# A helical minibinder against a YchJ-like protein

The target is a YchJ-like middle NTF2-like domain-containing protein from Gammaproteobacteria. The site considered here spans several helices, the adjoining strands and a loop.

Target sequence: MCFCGNTQTFEQCCKPFITGQTTPINSEQLMRSRFSAYCTQEGQYILDTYASQTRSDHTVEDILVFAKQVSFINLDVIDTDENTEYQYVEFKAYYIEGTQLSALHERSRFIKEGDQWLYLDGELYPTESKKVSRNDPCPCLSGKKFKKCHG

The binder is a helical miniprotein of 84 residues, with this starting sequence: KETKEEQEERLASMIREFKKAIKKKDKKGQYRAFAEIMRYGAENKNLIGAVKYVFLKVLQNKRLRKRLSPVLKKYEKLAKKFKF

Folding the sequences together gives this model.
Amino acid sequence: MCFCGNTQTFEQCCKPFITGQTTPINSEQLMRSRFSAYCTQEGQYILDTYASQTRSDHTVEDILVFAKQVSFINLDVIDTDENTEYQYVEFKAYYIEGTQLSALHERSRFIKEGDQWLYLDGELYPTESKKVSRNDPCPCLSGKKFKKCHG
Amino acid sequence: KETKEEQEERLASMIREFKKAIKKKDKKGQYRAFAEIMRYGAENKNLIGAVKYVFLKVLQNKRLRKRLSPVLKKYEKLAKKFKF
């Protein structure tokens, strides 16, 4: 199973996008590949997939500082909207901090530049963190107890 | 002129003060520290990674979100750049 939650392996699902072997054909594939890039610390891919008008606001180093702090473990794509000019993906990206399960909940907007879908901006929604008990199944869905996985 | 390492340490110190104010339930200290973090992030784009993490933590805590809403609103345009 890929980091992004698809049933294919990472090598078959998101890695070809991250390595440049193929290009995402829509915003959902792009968003899933960006999530997998956060999980694998592929900061250059994250940088290169920002829309050109916002790309200069970021650096690989800055992206990696954030990626290391959040430690994403699971992705839930809630909705997609494919209109003529923009595409949207609404998702919850889950991460663990100590014993707290938290989510980044965003409705992201994507724009096509040439043949490339790129991340333009998004709207963040409030979420509620919850405690994960040591003997609970790990929220990453590995099948391990939390204390033996992300705890 | 501050080096990148000095900027990172200064931000880390601001974050420590913010966490301390939360632990002590010091509402004025929480507001002051968070506002300083957001202002410093607006002035130093190379720090966006750490600043957006702090911003996300405030959004995920109902009390902090409500208490710090004036700062969240003041930096609304900067927060649009905290995209993932």
């Amino acid at each position: 199973m890929c980091f992004c939650g698809n049933t294919q392996t990472f090598e078959q699902c998101c890695k070809p996008f991250i390595t440049g072997q193929t290009t995402p054909i829509n915003s959902e594939q792009l968003m899933r590949s960006r999530f997998s890039a956060y999980c694998t610390q592929e900061g250059q891919y994250i940088l290169d997939t920002y829309a050109s008008q916002t790309r200069s606001d970021h650096t690989v180093e800055d992206i990696l500082v954030f990626a290391k702090q959040v430690s994403f473990i699971n992705l839930d794509v809630i909705d997609t909207d494919e209109n003529t000019e923009y595409q949207y993906v609404e998702f919850k990206a889950y991460y663990i901090e100590g014993t707290q399960l938290s989510a980044l909940h965003e409705r992201s907007r994507f724009i096509k530049e040439g043949d490339q879908w790129l991340y333009l901006d998004g709207e963040l929604y409030p979420t509620e963190s919850k405690k994960v008990s040591r003997n609970d199944p790990c929220p990453c869905l590995s099948g391990k107890k939390f204390k033996k996985c992300h705890g | 002129k501050e080096t990148k390492e000095e900027q990172e340490e200064r931000l880390a110190s601001m974050i420590r003060e913010f966490k301390k104010a939360i632990k002590k339930k010091d509402k004025k200290g929480q507001y002051r520290a968070f506002a300083e973090i957001m202002r410093y992030g607006a002035e130093n784009k190379n720090l966006i990674g750490a600043v957006k993490y702090v911003f996300l933590k405030v959004l995920q805590n109902k009390r902090l979100r409500k208490r710090l809403s004036p700062v969240l609103k003041k930096y609304e345009k900067l927060a649009k750049k905290f995209k993932f």

All structures and binding changes described here are computed predictions, not experimental observations. Each design is made from, and compared with, the current lead, which is initially the starting sequence.

## Along the binder's third helix

A design with G to F at position 49 and Q to F at position 60 should come out behind the current lead. Neither version settles into a reliable pose, so no contacts explain the result, and neither replacement can be blamed alone.

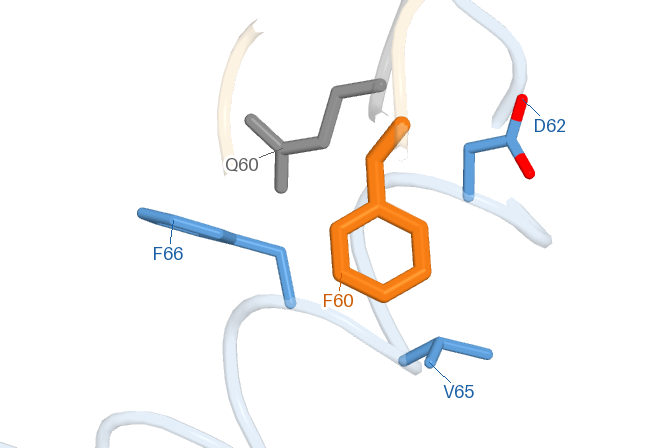
Q to F at binder position 60 near target D62, V65 and F66, with the old binder overlaid on the new pose; in close-ups, old side chains are gray, new ones orange and target residues blue. Dashes in these pictures mark polar contacts in a single prediction; only those that persist from model to model count as bonds in the text.

With I to V at position 48, the binder is predicted to engage the target about as strongly as the current lead. The pose remains uncertain, and the starting sequence stays.

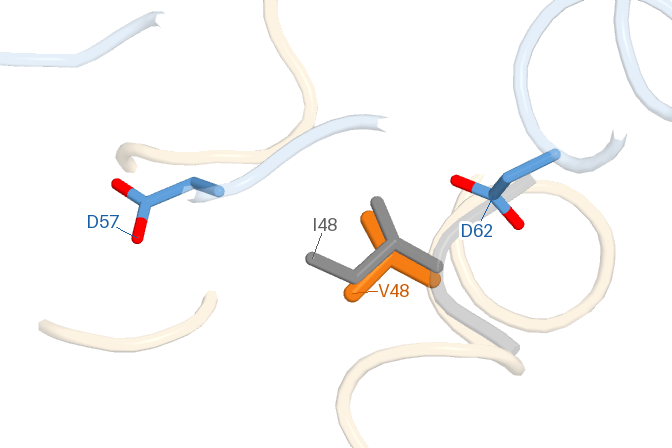
I to V at binder position 48, with target D57 and D62.

Given Q to N at position 60, the binder is expected to bind far better. A well-defined pose now appears. Binder N60 hydrogen-bonds to the backbone of target A103 and T127, also bonds to and rests against the T127 side chain, and pairs backbone to backbone with target S129. Asparagine is one methylene shorter than glutamine, which plausibly places its amide where it can bridge strand and loop. This design becomes the current lead.

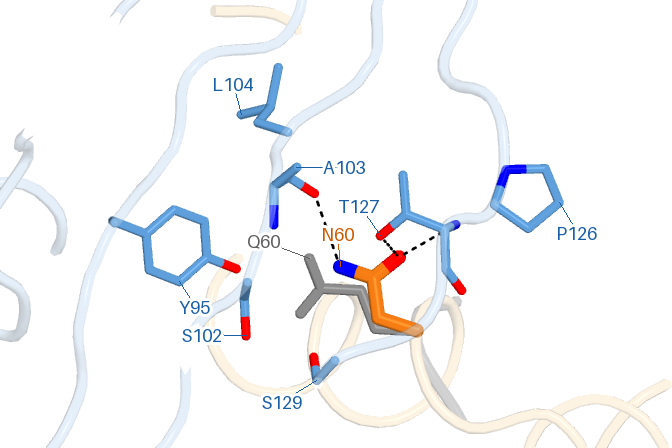
Q to N at binder position 60, with target A103, T127 and S129.

For L to D at position 59, the prediction is severely impaired binding. Binder L59 lies against target P126, whereas the aspartate design has no dependable pose. A short, charged side chain is probably a poor partner for the nonpolar proline ring.

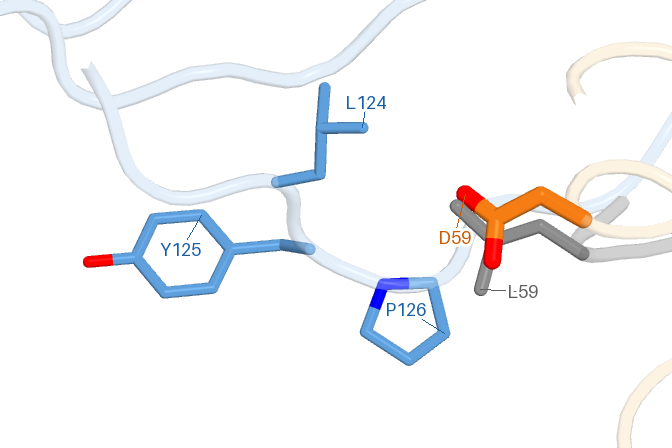
L to D at binder position 59, with target L124, Y125 and P126.

## The binder's tail and the target's loop

Under I to L at position 48 and K to T at position 83, predicted affinity goes up. Binder I48 makes a backbone hydrogen bond to target D62, which L48 only grazes. Binder K83 lies against target Y50, Y119 and D121 and bonds to T54 and the L120 backbone; T83 instead nestles against target E106, G122 and L124 and hydrogen-bonds to Y119. Binder Y53 and F84 lose contact with target F66 and M31, respectively. A compact hydroxyl-bearing residue may suit the tail, but the replacements are not tested separately. Both pass into the current lead.

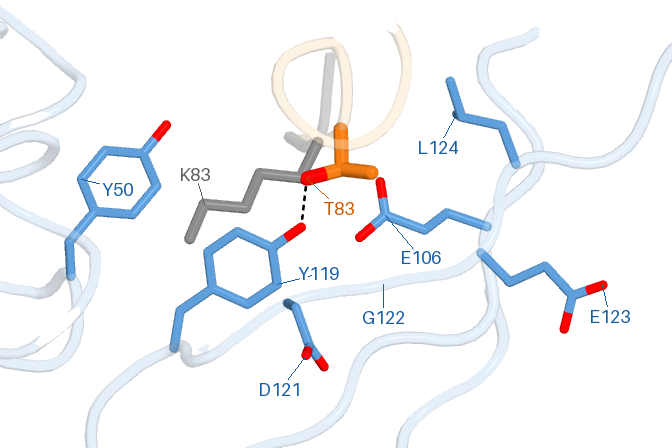
K to T at binder position 83, with target Y50, E106, Y119, G122 and L124.

With K to V at position 52 and R to P at position 65, modelled binding is badly compromised. In the current lead, binder K52 leans on target F66, while binder R65 covers target P126 and bonds to the T127 backbone. The new design has no reliable pose. Both long side chains are gone, and proline may also distort the fourth helix, so either change could be responsible.

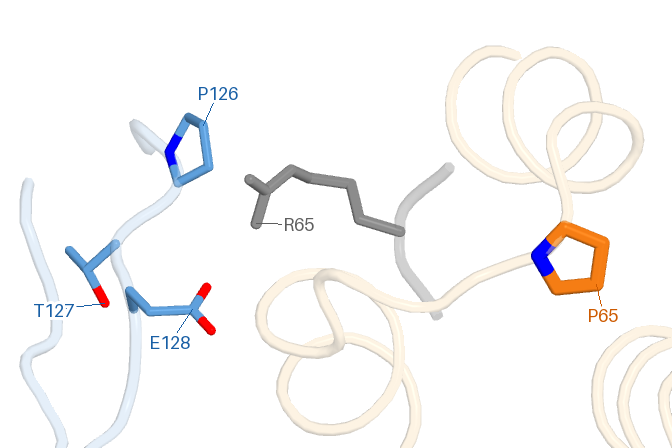
R to P at binder position 65, overlaid on the earlier pose, with target P126, T127 and E128.

A design with N to H at position 60 should fall behind the current lead. Histidine keeps hydrogen bonds to target A103, T127 and S129 and reaches Y95 and S102, but loses the bond to the T127 backbone and the close packing on that residue. The small amide seems to fit this loop better than a ring.

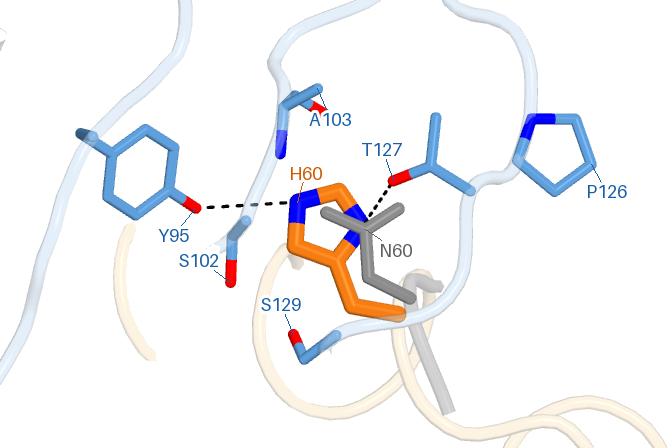
N to H at binder position 60, with target Y95, S102, A103, T127 and S129.

## Facing the target's helix around F66

With Y to W at position 53, the binder is predicted to engage the target less strongly. Binder Y53 contacts target Q69 and hydrogen-bonds to E97. Tryptophan spreads over target F66, Q69, V70, F72 and Y95 and bonds to the F66 backbone, but gives up E97. Although nonpolar contacts grow elsewhere too, binder N60, K62 and R65 lose hydrogen bonds to the target's loop, suggesting that the larger ring shifts the binder.

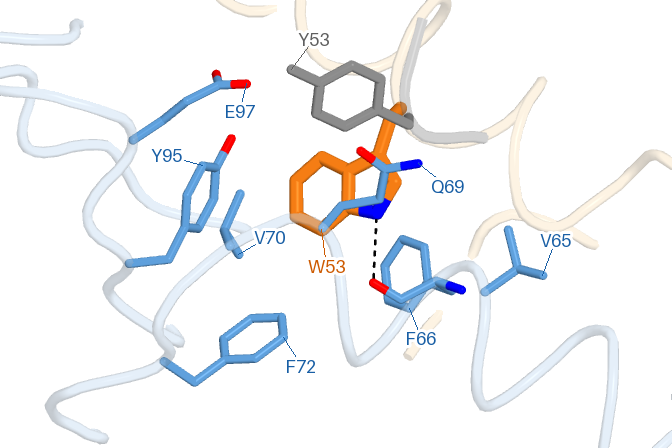
Y to W at binder position 53, with target F66, Q69, V70, F72, Y95 and E97.

Given G to R at position 49, the binder is expected to bind far worse. Glycine only brushes target D62, V65 and F66. Arginine forms a salt bridge with D62 and lies on V65, yet binder K4 loses its salt bridge to target E61, and binder K52 leaves target F66. Glycine's small size may be what lets the helices approach closely.

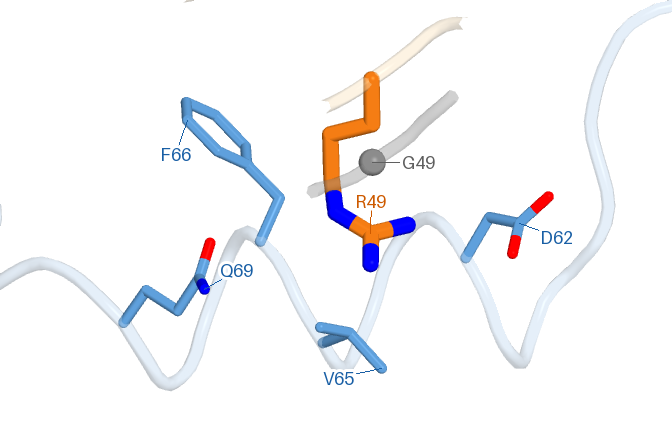
G to R at binder position 49, with target D62, V65, F66 and Q69.

For A to L at position 50, the prediction is improved binding. Alanine scarcely reaches target V65 and Q69, whereas leucine packs against both, apparently filling a gap with nonpolar surface. The replacement joins the current lead.

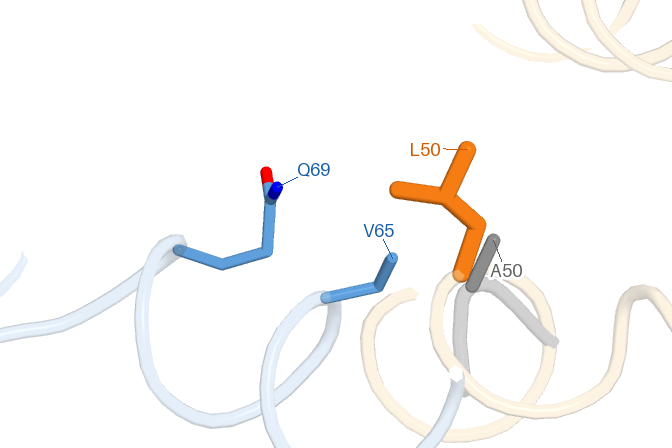
A to L at binder position 50, with target V65 and Q69.

## Between the target's helix and loop

Under L to P at position 59, predicted affinity drops sharply. The leucine's contact with target P126 disappears, and proline finds no steady partner. Binder N60 also loses its bond to the target A103 backbone, and binder Y53 its packing on target E97. Proline lacks a backbone NH and may deform the helix just before N60.

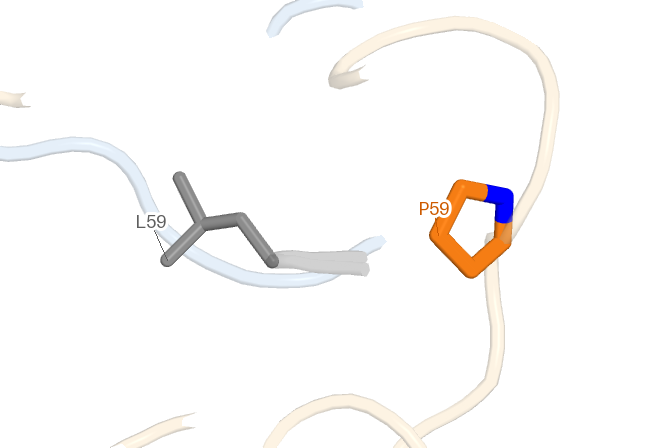
L to P at binder position 59, with the old binder overlaid on the new pose.

With F to Y at position 55 and K to N at position 81, modelled binding is greatly weakened. Either ring at binder position 55 only skims target L124. Binder K81, however, forms a salt bridge with target D57, which the shorter, neutral asparagine hardly reaches. Binder L50 and Y53 also slip off target Q69 and V70, respectively. The lost charge pair is a plausible cause, though it is not isolated.

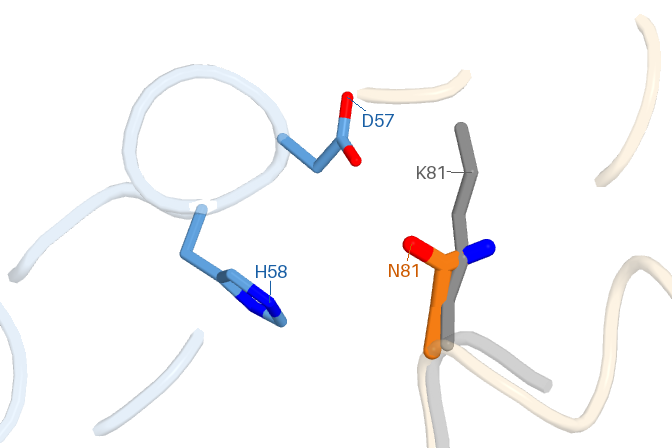
K to N at binder position 81, with target D57 and H58.

A design with K to R at position 62 should come out about level with the current lead. Both residues make a backbone hydrogen bond with target E128, so the exchange of basic side chains seems to matter little. The lysine stays.

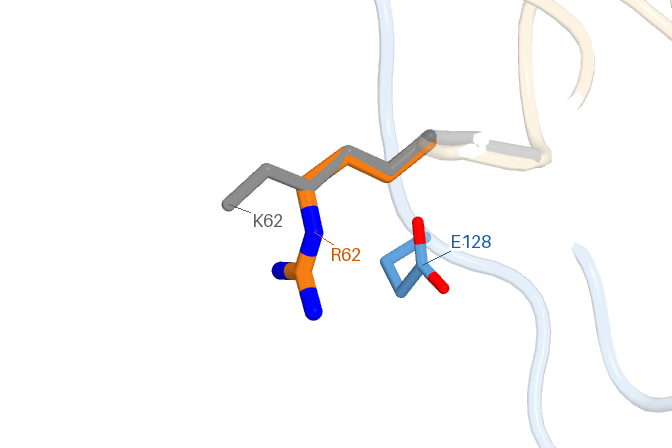
K to R at binder position 62, with target E128.

With Y to K at position 53 and F to A at position 82, the binder is predicted to engage the target less strongly. Binder K53 forms a salt bridge with target E97 and bonds to the Q69 backbone, but lacks the tyrosine's packing on V70. Binder position 82 trades a faint contact with target L124 for one with H58. Binder N60 also loses its bonds to target S129. The new charge pair apparently cannot offset the combined losses, which may stem from either replacement.

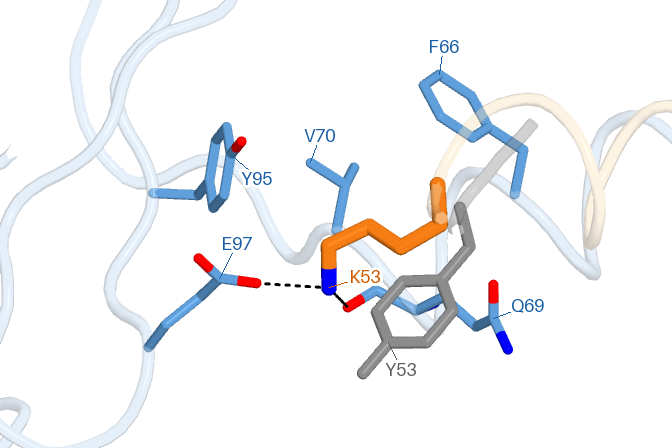
Y to K at binder position 53, with target Q69, V70 and E97.

Given L to Q at position 56, the binder is predicted to bind worse. Glutamine keeps the leucine's contact with target F66 and adds L104, but places a polar amide between nonpolar side chains, which is probably costly. Despite new contacts elsewhere, binder L50, Y53 and N60 loosen their hold on target Q69, V70 and the T127 backbone, respectively.

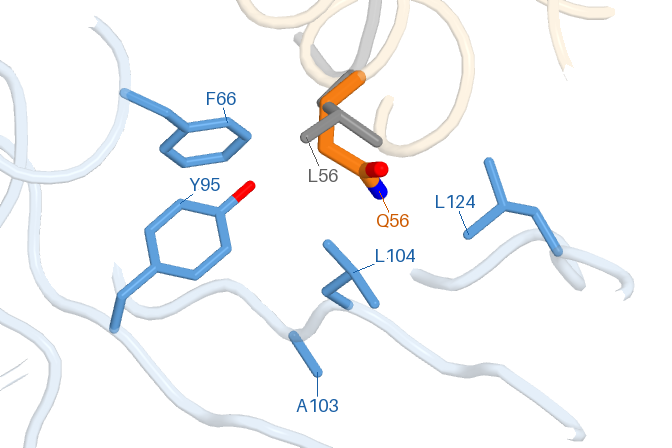
L to Q at binder position 56, with target F66 and L104.

For L to D at position 59, now made in a lead carrying L48, L50 and T83, the prediction is impaired binding. This time a pose survives, with aspartate still against target P126. Binder N60 gains a bond to target Y95 but stops packing on T127, and binder F84 trades target A93 for R34. Again, a nonpolar partner appears to suit the proline better.

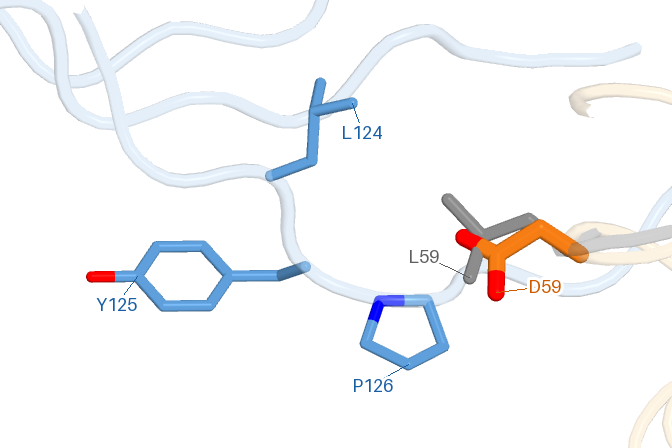
L to D at binder position 59, with target L124, Y125 and P126.

## The edges of the interface

Under E to D at position 8, predicted affinity holds roughly steady. Binder E8 sits near the like-charged target E61, while the shorter aspartate makes no lasting contact. Any relief of repulsion may be small, or offset by binder L50 leaving target V65. The current lead is unchanged.

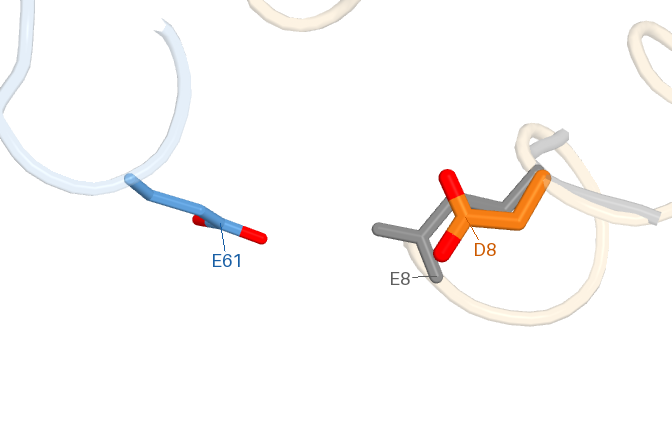
E to D at binder position 8, with target E61.

With L to H at position 50 and T to L at position 83, modelled binding is compromised. Binder H50 keeps contact with target V65 but not Q69. Binder L83 lies on target Y119 and D121 and makes a backbone bond to target Y50, giving up the threonine's hydrogen bond to Y119 and its fit against E106, G122 and L124. Binder K62 also loses its bond to target E128. Either replacement could account for the decline.

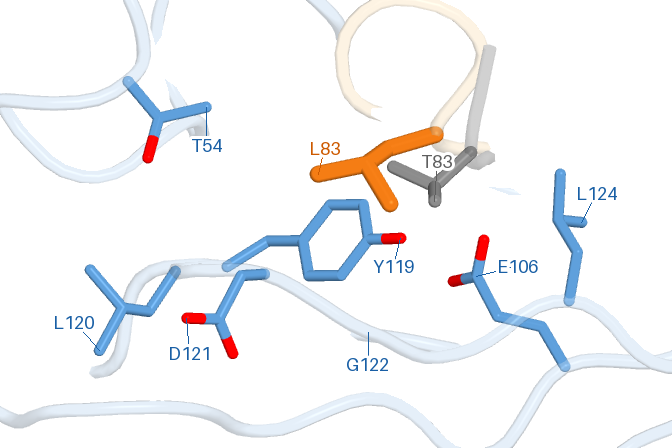
T to L at binder position 83, with target E106, Y119, D121, G122 and L124.

A design with K to R at position 4 should come out about level with the current lead. Arginine keeps the lysine's salt bridge to target E61 and adds one to D62. Such pairs may contribute little where water competes for them, and the replacement is not retained.

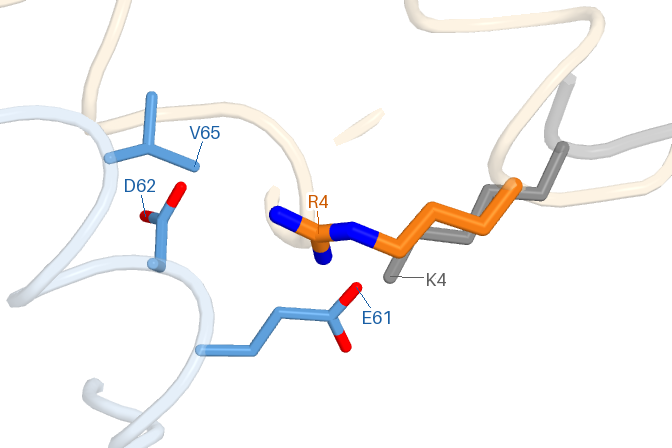
K to R at binder position 4, with target E61, D62 and V65.

## The interface as a whole

The best design carries I to L at position 48, A to L at position 50, Q to N at position 60 and K to T at position 83. It is predicted to bind far better than the starting sequence, with a confidently modelled interface.

Final sequence: KETKEEQEERLASMIREFKKAIKKKDKKGQYRAFAEIMRYGAENKNLLGLVKYVFLKVLNNKRLRKRLSPVLKKYEKLAKKFTF

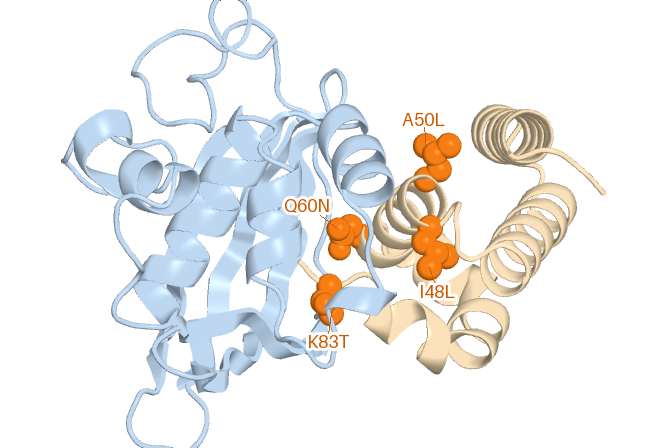
The final complex, with the target pale blue, the binder pale orange and side chains that differ from the start as orange spheres.

The predictions favor a binder whose third helix carries much of the interface. The clearest preference is for asparagine at position 60, linking target A103 to T127 and S129. Leucines at binder positions 50, 56 and 59 cover target V65 and Q69, F66, and P126, respectively. Tyrosine at binder position 53 combines packing on target Q69 and V70 with a hydrogen bond to E97, and position 49 does best as glycine.

At the binder's tail, T83 bonds to target Y119 and K81 pairs with target D57, although the evidence for both comes from paired replacements. Binder F84, never varied, sits in a largely nonpolar pocket that includes target F35, Y38, F72 and F91.

The predictions disfavor proline in the contacting helices, polar residues at binder positions 56 and 59, and extra bulk at 49, 53 or 60. Conservative charged exchanges at 4, 8 and 62 change little, and added salt bridges or broader packing are not favored when they come at the expense of existing contacts.